Mutating a nanobody against a Bacteroidota helix-turn-helix regulator

The target is a helix-turn-helix transcriptional regulator from Bacteroidota, possibly one domain of the full protein.

Target sequence: MDKEQLKKKIGQRIVELRSKKNWSQSDLARACNKDRQALEKLENGKVNPTVYSLLEIAKALEVPLKELVNFS

Starting nanobody (VHH) sequence: QWQLVESGGGLVQAGGSLRLSCTASGFTISDYYMGWYRQTAGNEREWVAFIIIGGYTGYADSVKGRFTISRDNAKNTVYLQMNSLKPEDTAVYYCATLGGRRDHPRSWGQGTPVTVSS

Backbone model:
Amino acid sequence: MDKEQLKKKIGQRIVELRSKKNWSQSDLARACNKDRQALEKLENGKVNPTVYSLLEIAKALEVPLKELVNFS
Amino acid sequence: QWQLVESGGGLVQAGGSLRLSCTASGFTISDYYMGWYRQTAGNEREWVAFIIIGGYTGYADSVKGRFTISRDNAKNTVYLQMNSLKPEDTAVYYCATLGGRRDHPRSWGQGTPVTVSS
């Protein structure tokens, strides 16, 4: 798995987790105090997130950090 | 004004197939993440599938391998192909925006009912 595939899988996983909570992109952005456009780029696999950014998102989604990289 | 109109629901026997459509007006679906949700009486809406701007998709565990989300940008329409239907899939199906390139309040359609008989 290369860098581009990893970024896409992380983004897909975030959208999946917030969709299960019936949250919009704006709901998650507000919950983790992120700019909505920045979150959009992350969800679309356009950026390589820091581990700290992933931790902030995991806390907002109320899941362990490892769930953001738990690809099926 | 923004509208989402679902269609294609109906009564089908278990094991059968249906294709739902969701046509948008007032906005361009290629700028948005689109999704399908479903709801039974007395319950919250349950996420079923999404398609993001980049085109990749996600599915709830209960529908993986049976349902496929797709879109036709020229028709401004999102589809949900539902195969191998089960009585548990009986619900009102809604399409919705999930986010996107531009910020806009979440939009929902009015729903299309699906009944799967045993």
């Amino acid at each position: 798995m290369d860098k581009e595939q990893l970024k896409k899988k992380i983004g897909q996983r975030i959208v999946e987790l917030r969709s299960k909570k019936n949250w919009s992109q704006s709901d998650l952005a507000r919950a983790c105090n992120k700019d909505r456009q920045a979150l959009e780029k992350l969800e679309n696999g356009k950026v390589n997130p820091t581990v700290y950014s992933l931790l902030e998102i995991a806390k907002a989604l109320e899941v362990p950090l490892k769930e953001l990289v738990n690809f099926s | 004004q923004w509208q989402l109109v679902e269609s294609g629901g109906g009564l089908v026997q278990a094991g059968g197939s249906l294709r739902l459509s969701c046509t948008a007006s007032g906005f361009t679906i290629s700028d948005y993440y689109m999704g399908w949700y479903r709801q039974t009486a007395g319950n919250e809406r349950e996420w079923v599938a999404f398609i993001i701007i980049g085109g990749y998709t996600g599915y709830a565990d209960s529908v993986k391998g049976r349902f496929t989300i797709s879109r036709d940008n020229a028709k401004n329409t999102v589809y949900l192909q539902m195969n191998s239907l089960k009585p548990e899939d009986t619900a009102v199906y809604y399409c919705a925006t999930l986010g996107g390139r531009r910020d806009h309040p979440r939009s929902w359609g009015q729903g299309t009912p699906v009944t799967v008989s045993s």

The target site is largely helical and polar, with hydrophobic Val15 among residues such as Arg18, Gln25, Glu40 and Asn44, and a loop at Asn22 to Ser24. Numbering is sequential along each chain and follows no antibody scheme.

All structures and effects on binding described here come from computational prediction, not from experiment. Each step makes one binder mutation in the baseline, the best design so far.

Step 1. Q: What does Gly99Gln do in CDR3? A: It is predicted to be deleterious. Glycine only grazes target Gln25, whereas glutamine makes hydrogen bonds with target Ser24, Gln25, Ser26 and Glu40. However, binder Gly100 loses its backbone bonds to target Gln25 and Arg36, suggesting that the new contacts come at the cost of rearranging the loop.

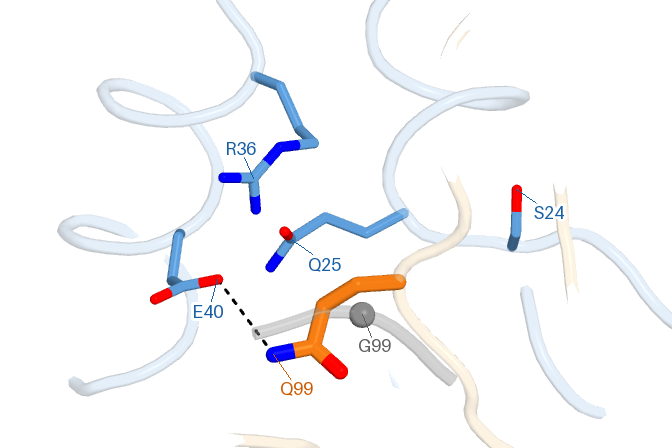
Gly99Gln is shown with target Ser24, Gln25, Arg36 and Glu40, with the old residue gray, the new one orange and the target blue. Here and below, any dashes link polar atoms that lie close in one sampled model; the description keeps to bonds found in a majority of the models.

Step 2. Q: How does Leu98Ile fare in CDR3? A: The predicted effect is neutral, and leucine stays. Both isomers make backbone hydrogen bonds with target Arg18 and Gln25, so a similar hydrophobic side chain seems to hold the main chain equally well.

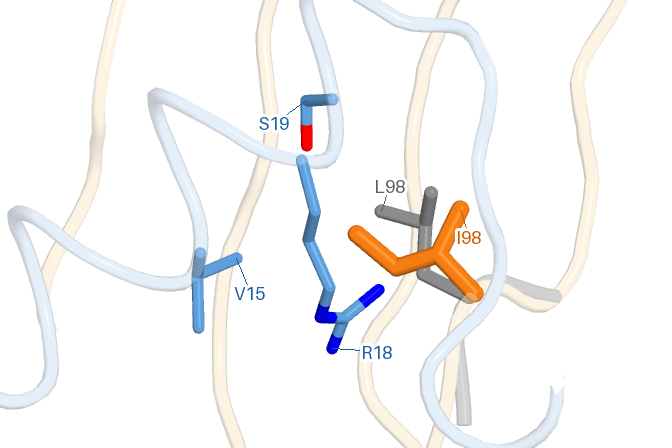
Leu98Ile is shown with target Val15, Arg18 and Ser19.

Step 3. Q: What follows from Arg101Pro in CDR3? A: The mutation is predicted to be deleterious. The backbone bond to target Arg36 survives, but binder Ile52 loses contact with target Val15, and binder Gly54 with target Asn44. Proline's rigid ring may shift how the nanobody sits.

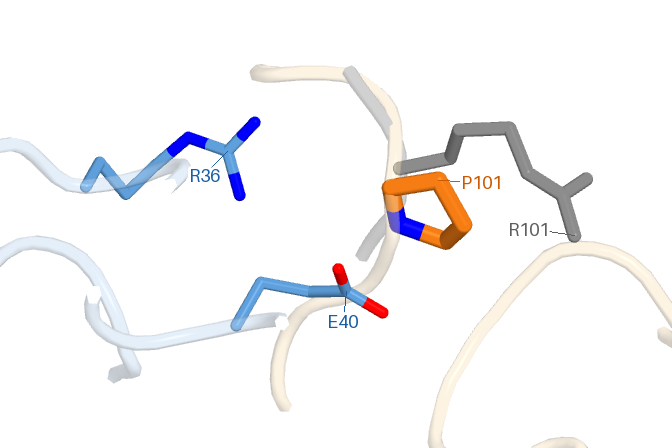
Arg101Pro is shown with target Arg36 and Glu40.

Step 4. Q: What happens with Gly100Glu in CDR3? A: A strongly deleterious effect is predicted. Glycine's backbone bonds to target Gln25 and Arg36 give way to a hydrogen bond with target Ser26, and binder Arg101 also lets go of Arg36. The original loop shape may leave no room for a side chain here.

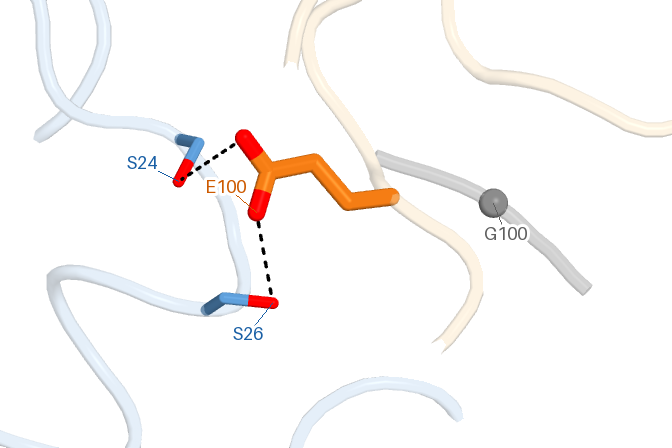
Gly100Glu is shown with target Ser24 and Ser26, with the old binder overlaid on the new pose.

Step 5. Q: How does Arg106Met in CDR3 compare? A: It is predicted to be deleterious. Arginine hydrogen-bonds to both the backbone and side chain of target Asn22. Methionine lacks those donor groups and merely brushes target Ser24, which plausibly explains the decline.

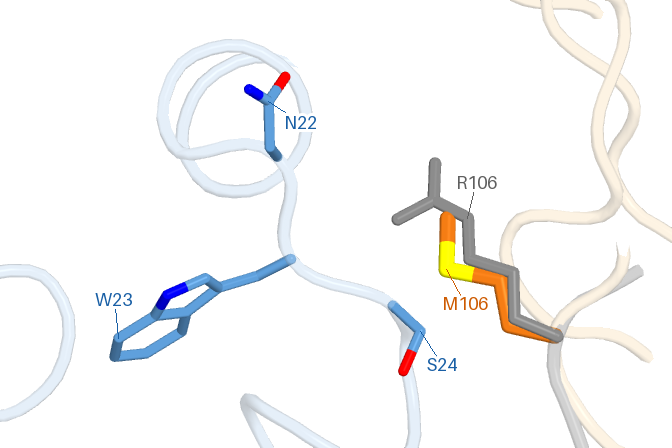
Arg106Met is shown with target Asn22, Trp23 and Ser24.

Step 6. Q: What does Tyr33Asp do in CDR1? A: It is predicted to be severely deleterious. Tyrosine rests against target Val15 and Glu43 and bonds to the backbone of Glu40. With aspartate, the binder cannot be placed reliably. Losing the ring and bringing negative charge toward these glutamates are both possible causes.

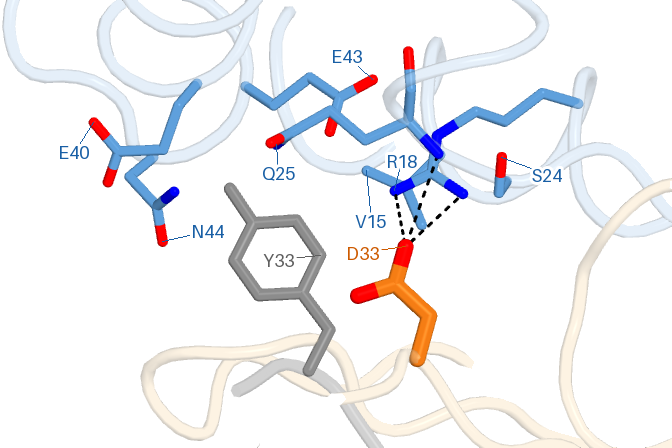
Tyr33Asp is shown with target residues including Val15, Glu40 and Glu43.

Step 7. Q: What comes of Ile53Thr in CDR2? A: It is predicted to be beneficial and joins the baseline. Isoleucine scarcely reaches target Glu40 and Asn44, while threonine hydrogen-bonds to both. A small hydroxyl-bearing side chain appears to suit this polar patch. Binder Tyr33 also gains a hydrogen bond to target Glu43.

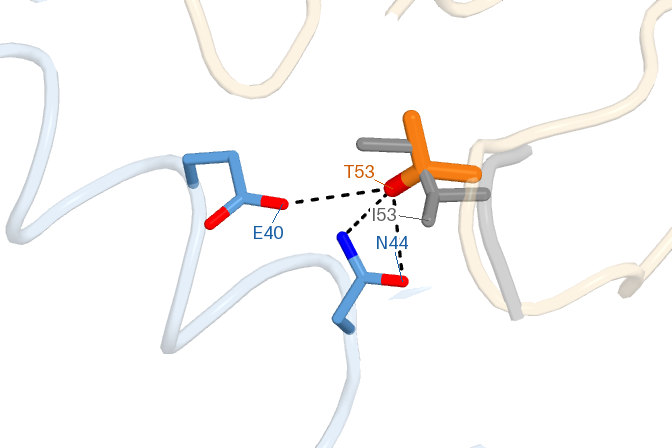
Ile53Thr is shown with target Glu40 and Asn44.

Step 8. Q: What does the charge reversal Arg102Glu do in CDR3? A: The prediction is neutral, so arginine remains. Either residue only skims target Arg36, and glutamate forms no salt bridge with it. The position is probably too peripheral for its charge to matter.

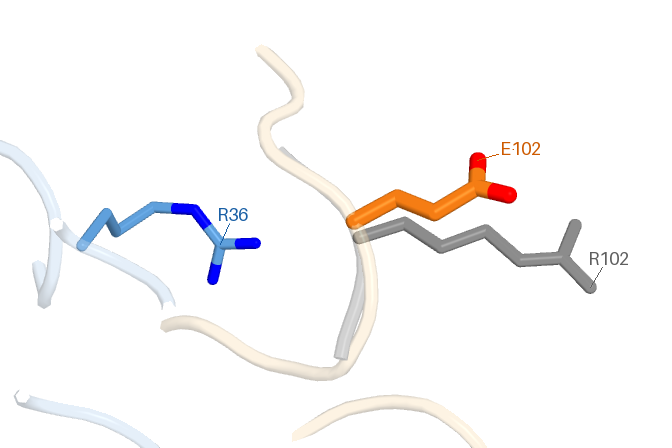
Arg102Glu is shown with target Arg36.

Step 9. Q: How does Tyr56Ile fare in CDR2? A: A beneficial effect is predicted, and the baseline now carries it alongside Ile53Thr. Tyrosine lies against target Lys8 and hydrogen-bonds to it. Isoleucine gives up that bond but nestles against target Lys8, Gln12 and Asn44, and this broader fit seems to be worth more.

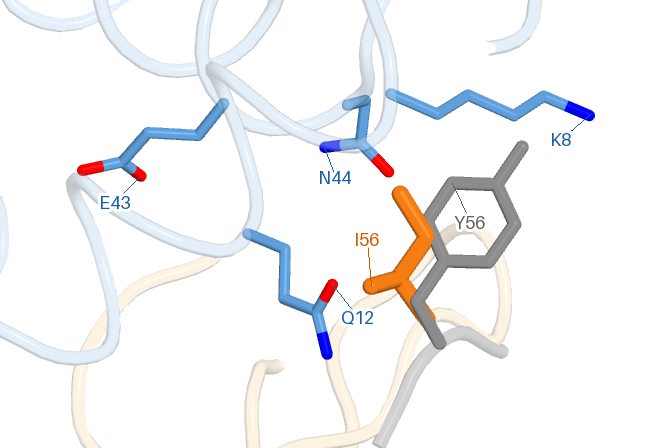
Tyr56Ile is shown with target Lys8, Gln12, Glu43 and Asn44.

Step 10. Q: What happens with Tyr33Ser in CDR1? A: It is predicted to be deleterious. In this baseline, tyrosine hydrogen-bonds to target Gln25, Glu43 and Asn44 and leans on Glu40 and Glu43. Serine keeps a hydroxyl but makes no lasting contact, presumably because it is too short.

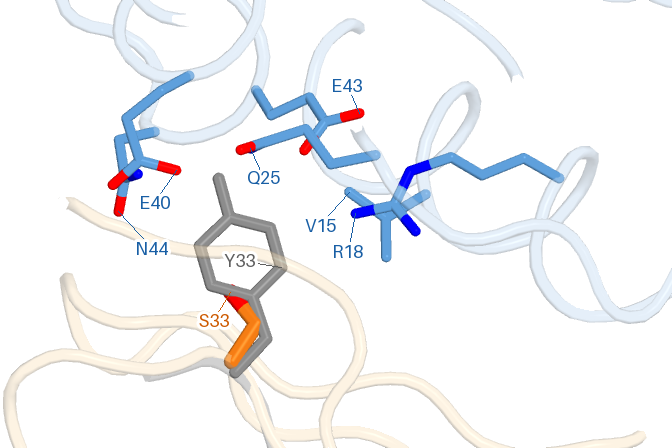
Tyr33Ser is shown with target residues including Gln25, Glu40, Glu43 and Asn44.

Step 11. Q: What follows from Leu98Lys in CDR3? A: The predicted effect is strongly deleterious. The backbone bonds to target Arg18 and Gln25 persist and lysine adds contact with target Ser24, while binder Arg106 loses its bond to the backbone of target Asn22. These changes hardly explain so large a drop, though positive charge near Arg18 may contribute.

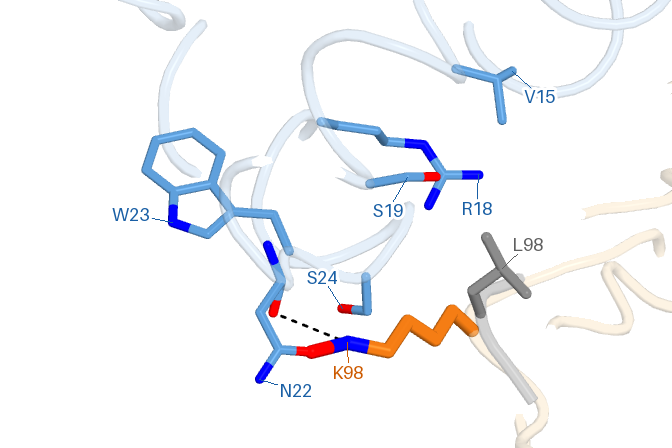
Leu98Lys is shown with target residues including Arg18, Asn22 and Ser24.

Step 12. Q: How does Arg101Pro fare in the current baseline? A: Here it is predicted to be strongly deleterious. Proline retains the backbone bond to target Arg36 and touches Glu40, but binder Tyr33 trades its hydrogen bonds with target Gln25, Glu43 and Asn44 for one with Glu40. Stiffening CDR3 may again disturb a neighbouring loop.

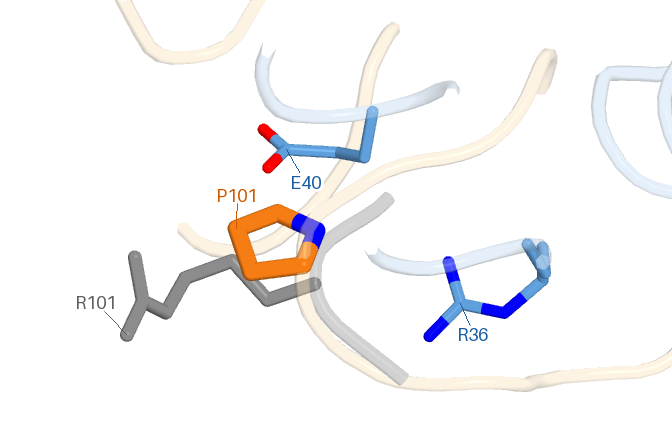
Arg101Pro is shown beside target Arg36 and Glu40.

Step 13. Q: What does Leu98Asn do in CDR3? A: A severely deleterious effect is predicted. Asparagine settles against target Ser24 and loses the backbone bonds to Arg18 and Gln25, while binder Tyr33 shifts its contacts toward target Val15 and Ser19. Together with the isoleucine and lysine results, this suggests that position 98 needs a hydrophobic side chain.

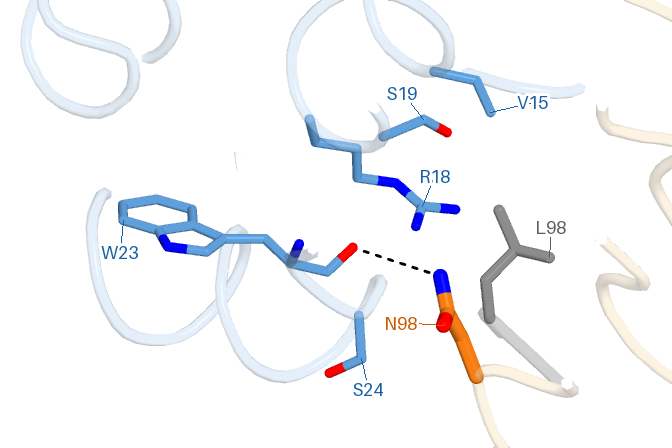
Leu98Asn is shown with target Val15, Arg18, Ser19, Trp23 and Ser24.

Step 14. Q: How does Arg101Thr in CDR3 compare? A: It is predicted to be deleterious. Threonine preserves the backbone bond to target Arg36, and binder Phe50 gains contact with target Gln12, so the contacts do not account for the result.

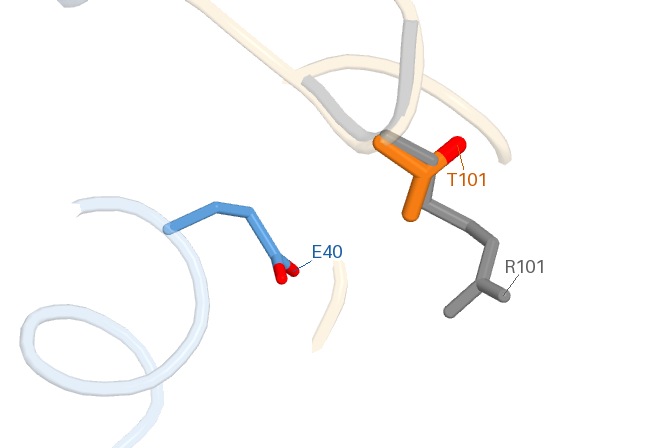
Arg101Thr is shown with target Glu40.

Step 15. Q: What comes of Phe50Tyr in CDR2? A: The mutation is predicted to be strongly deleterious. Both rings cover target Val15 and Glu16. Tyrosine adds a hydrogen bond to the backbone of target Gln12, but binder Ile56 loses touch with target Asn44. Accommodating the hydroxyl may cost more than its bond returns.

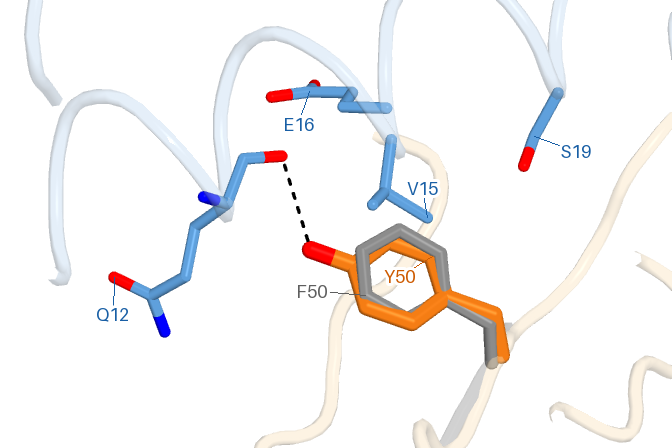
Phe50Tyr is shown with target Gln12, Val15, Glu16 and Ser19.

Step 16. Q: What does Gly100Glu do in the current baseline? A: The prediction is again strongly deleterious. Glutamate forms a salt bridge with target Arg18 and lies against Gln25, but the backbone bonds to Gln25 and Arg36 vanish. Binder Thr53 also loses its bond to target Glu40. New salt bridges, here and in the framework, apparently cannot replace the fit that glycine allows.

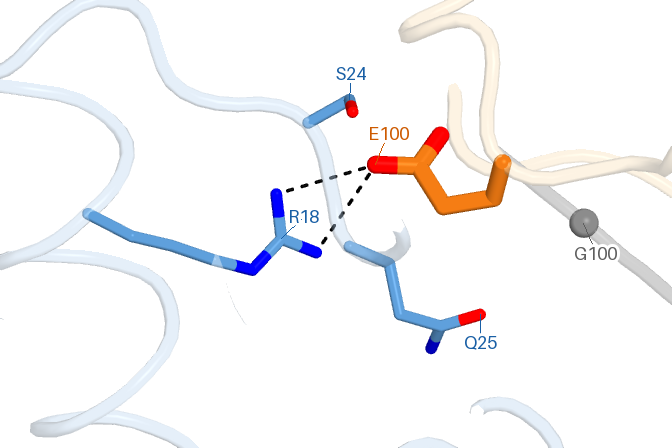
Gly100Glu is shown with target Arg18, Ser24 and Gln25, with the old binder overlaid on the new pose.

Step 17. Q: What happens with Arg106Ile in CDR3? A: It is predicted to be severely deleterious. Isoleucine rests on target Ser24 but, like methionine, forfeits the hydrogen bonds to target Asn22. This target loop seems to prefer a long side chain that donates hydrogen bonds.

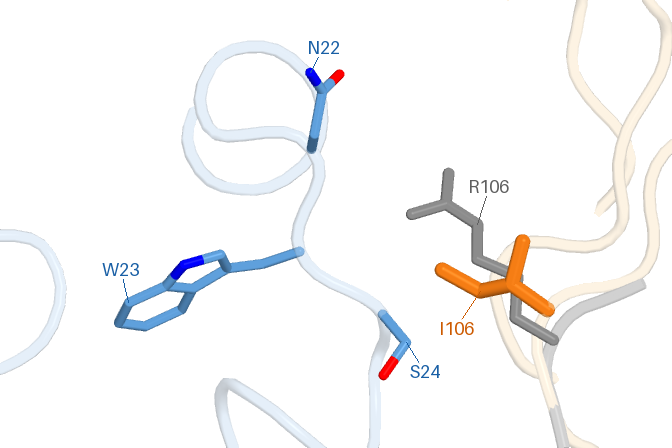
Arg106Ile is shown with target Asn22, Trp23 and Ser24.

The best design carries Ile53Thr and Tyr56Ile. Together they are predicted to be strongly beneficial relative to the start, and the interface is modelled with confidence.

Final sequence: QWQLVESGGGLVQAGGSLRLSCTASGFTISDYYMGWYRQTAGNEREWVAFIITGGITGYADSVKGRFTISRDNAKNTVYLQMNSLKPEDTAVYYCATLGGRRDHPRSWGQGTPVTVSS

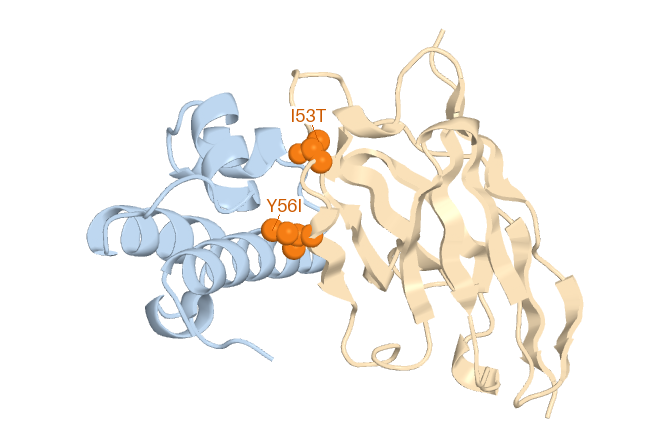
The final complex is shown with the target pale blue, the binder pale orange and the side chains of binder Thr53 and Ile56 as orange spheres.

Against this target, the predictions favor binder Tyr33 reaching target Gln25, Glu43 and Asn44, and a small polar Thr53 bonding to target Glu40 and Asn44. They favor hydrophobic side chains at binder Phe50 and Ile56, which lie along the target helix from Lys8 to Lys20 together with the untested binder residues Trp47 and Ile52. In CDR3, they favor leucine or isoleucine at 98, glycine at 99 and 100, and arginine at 101, a stretch whose backbone engages target Arg18, Gln25 and Arg36. Binder Arg106 supplies the bonds to target Asn22, while position 102 tolerates either charge.

The predictions argue against shortening binder Tyr33, adding a hydroxyl at 50, placing polar or charged residues at 98, enlarging Gly99 or Gly100, putting proline or threonine at 101, and making 106 hydrophobic. An added hydrogen bond or salt bridge tends not to help when it displaces the existing network.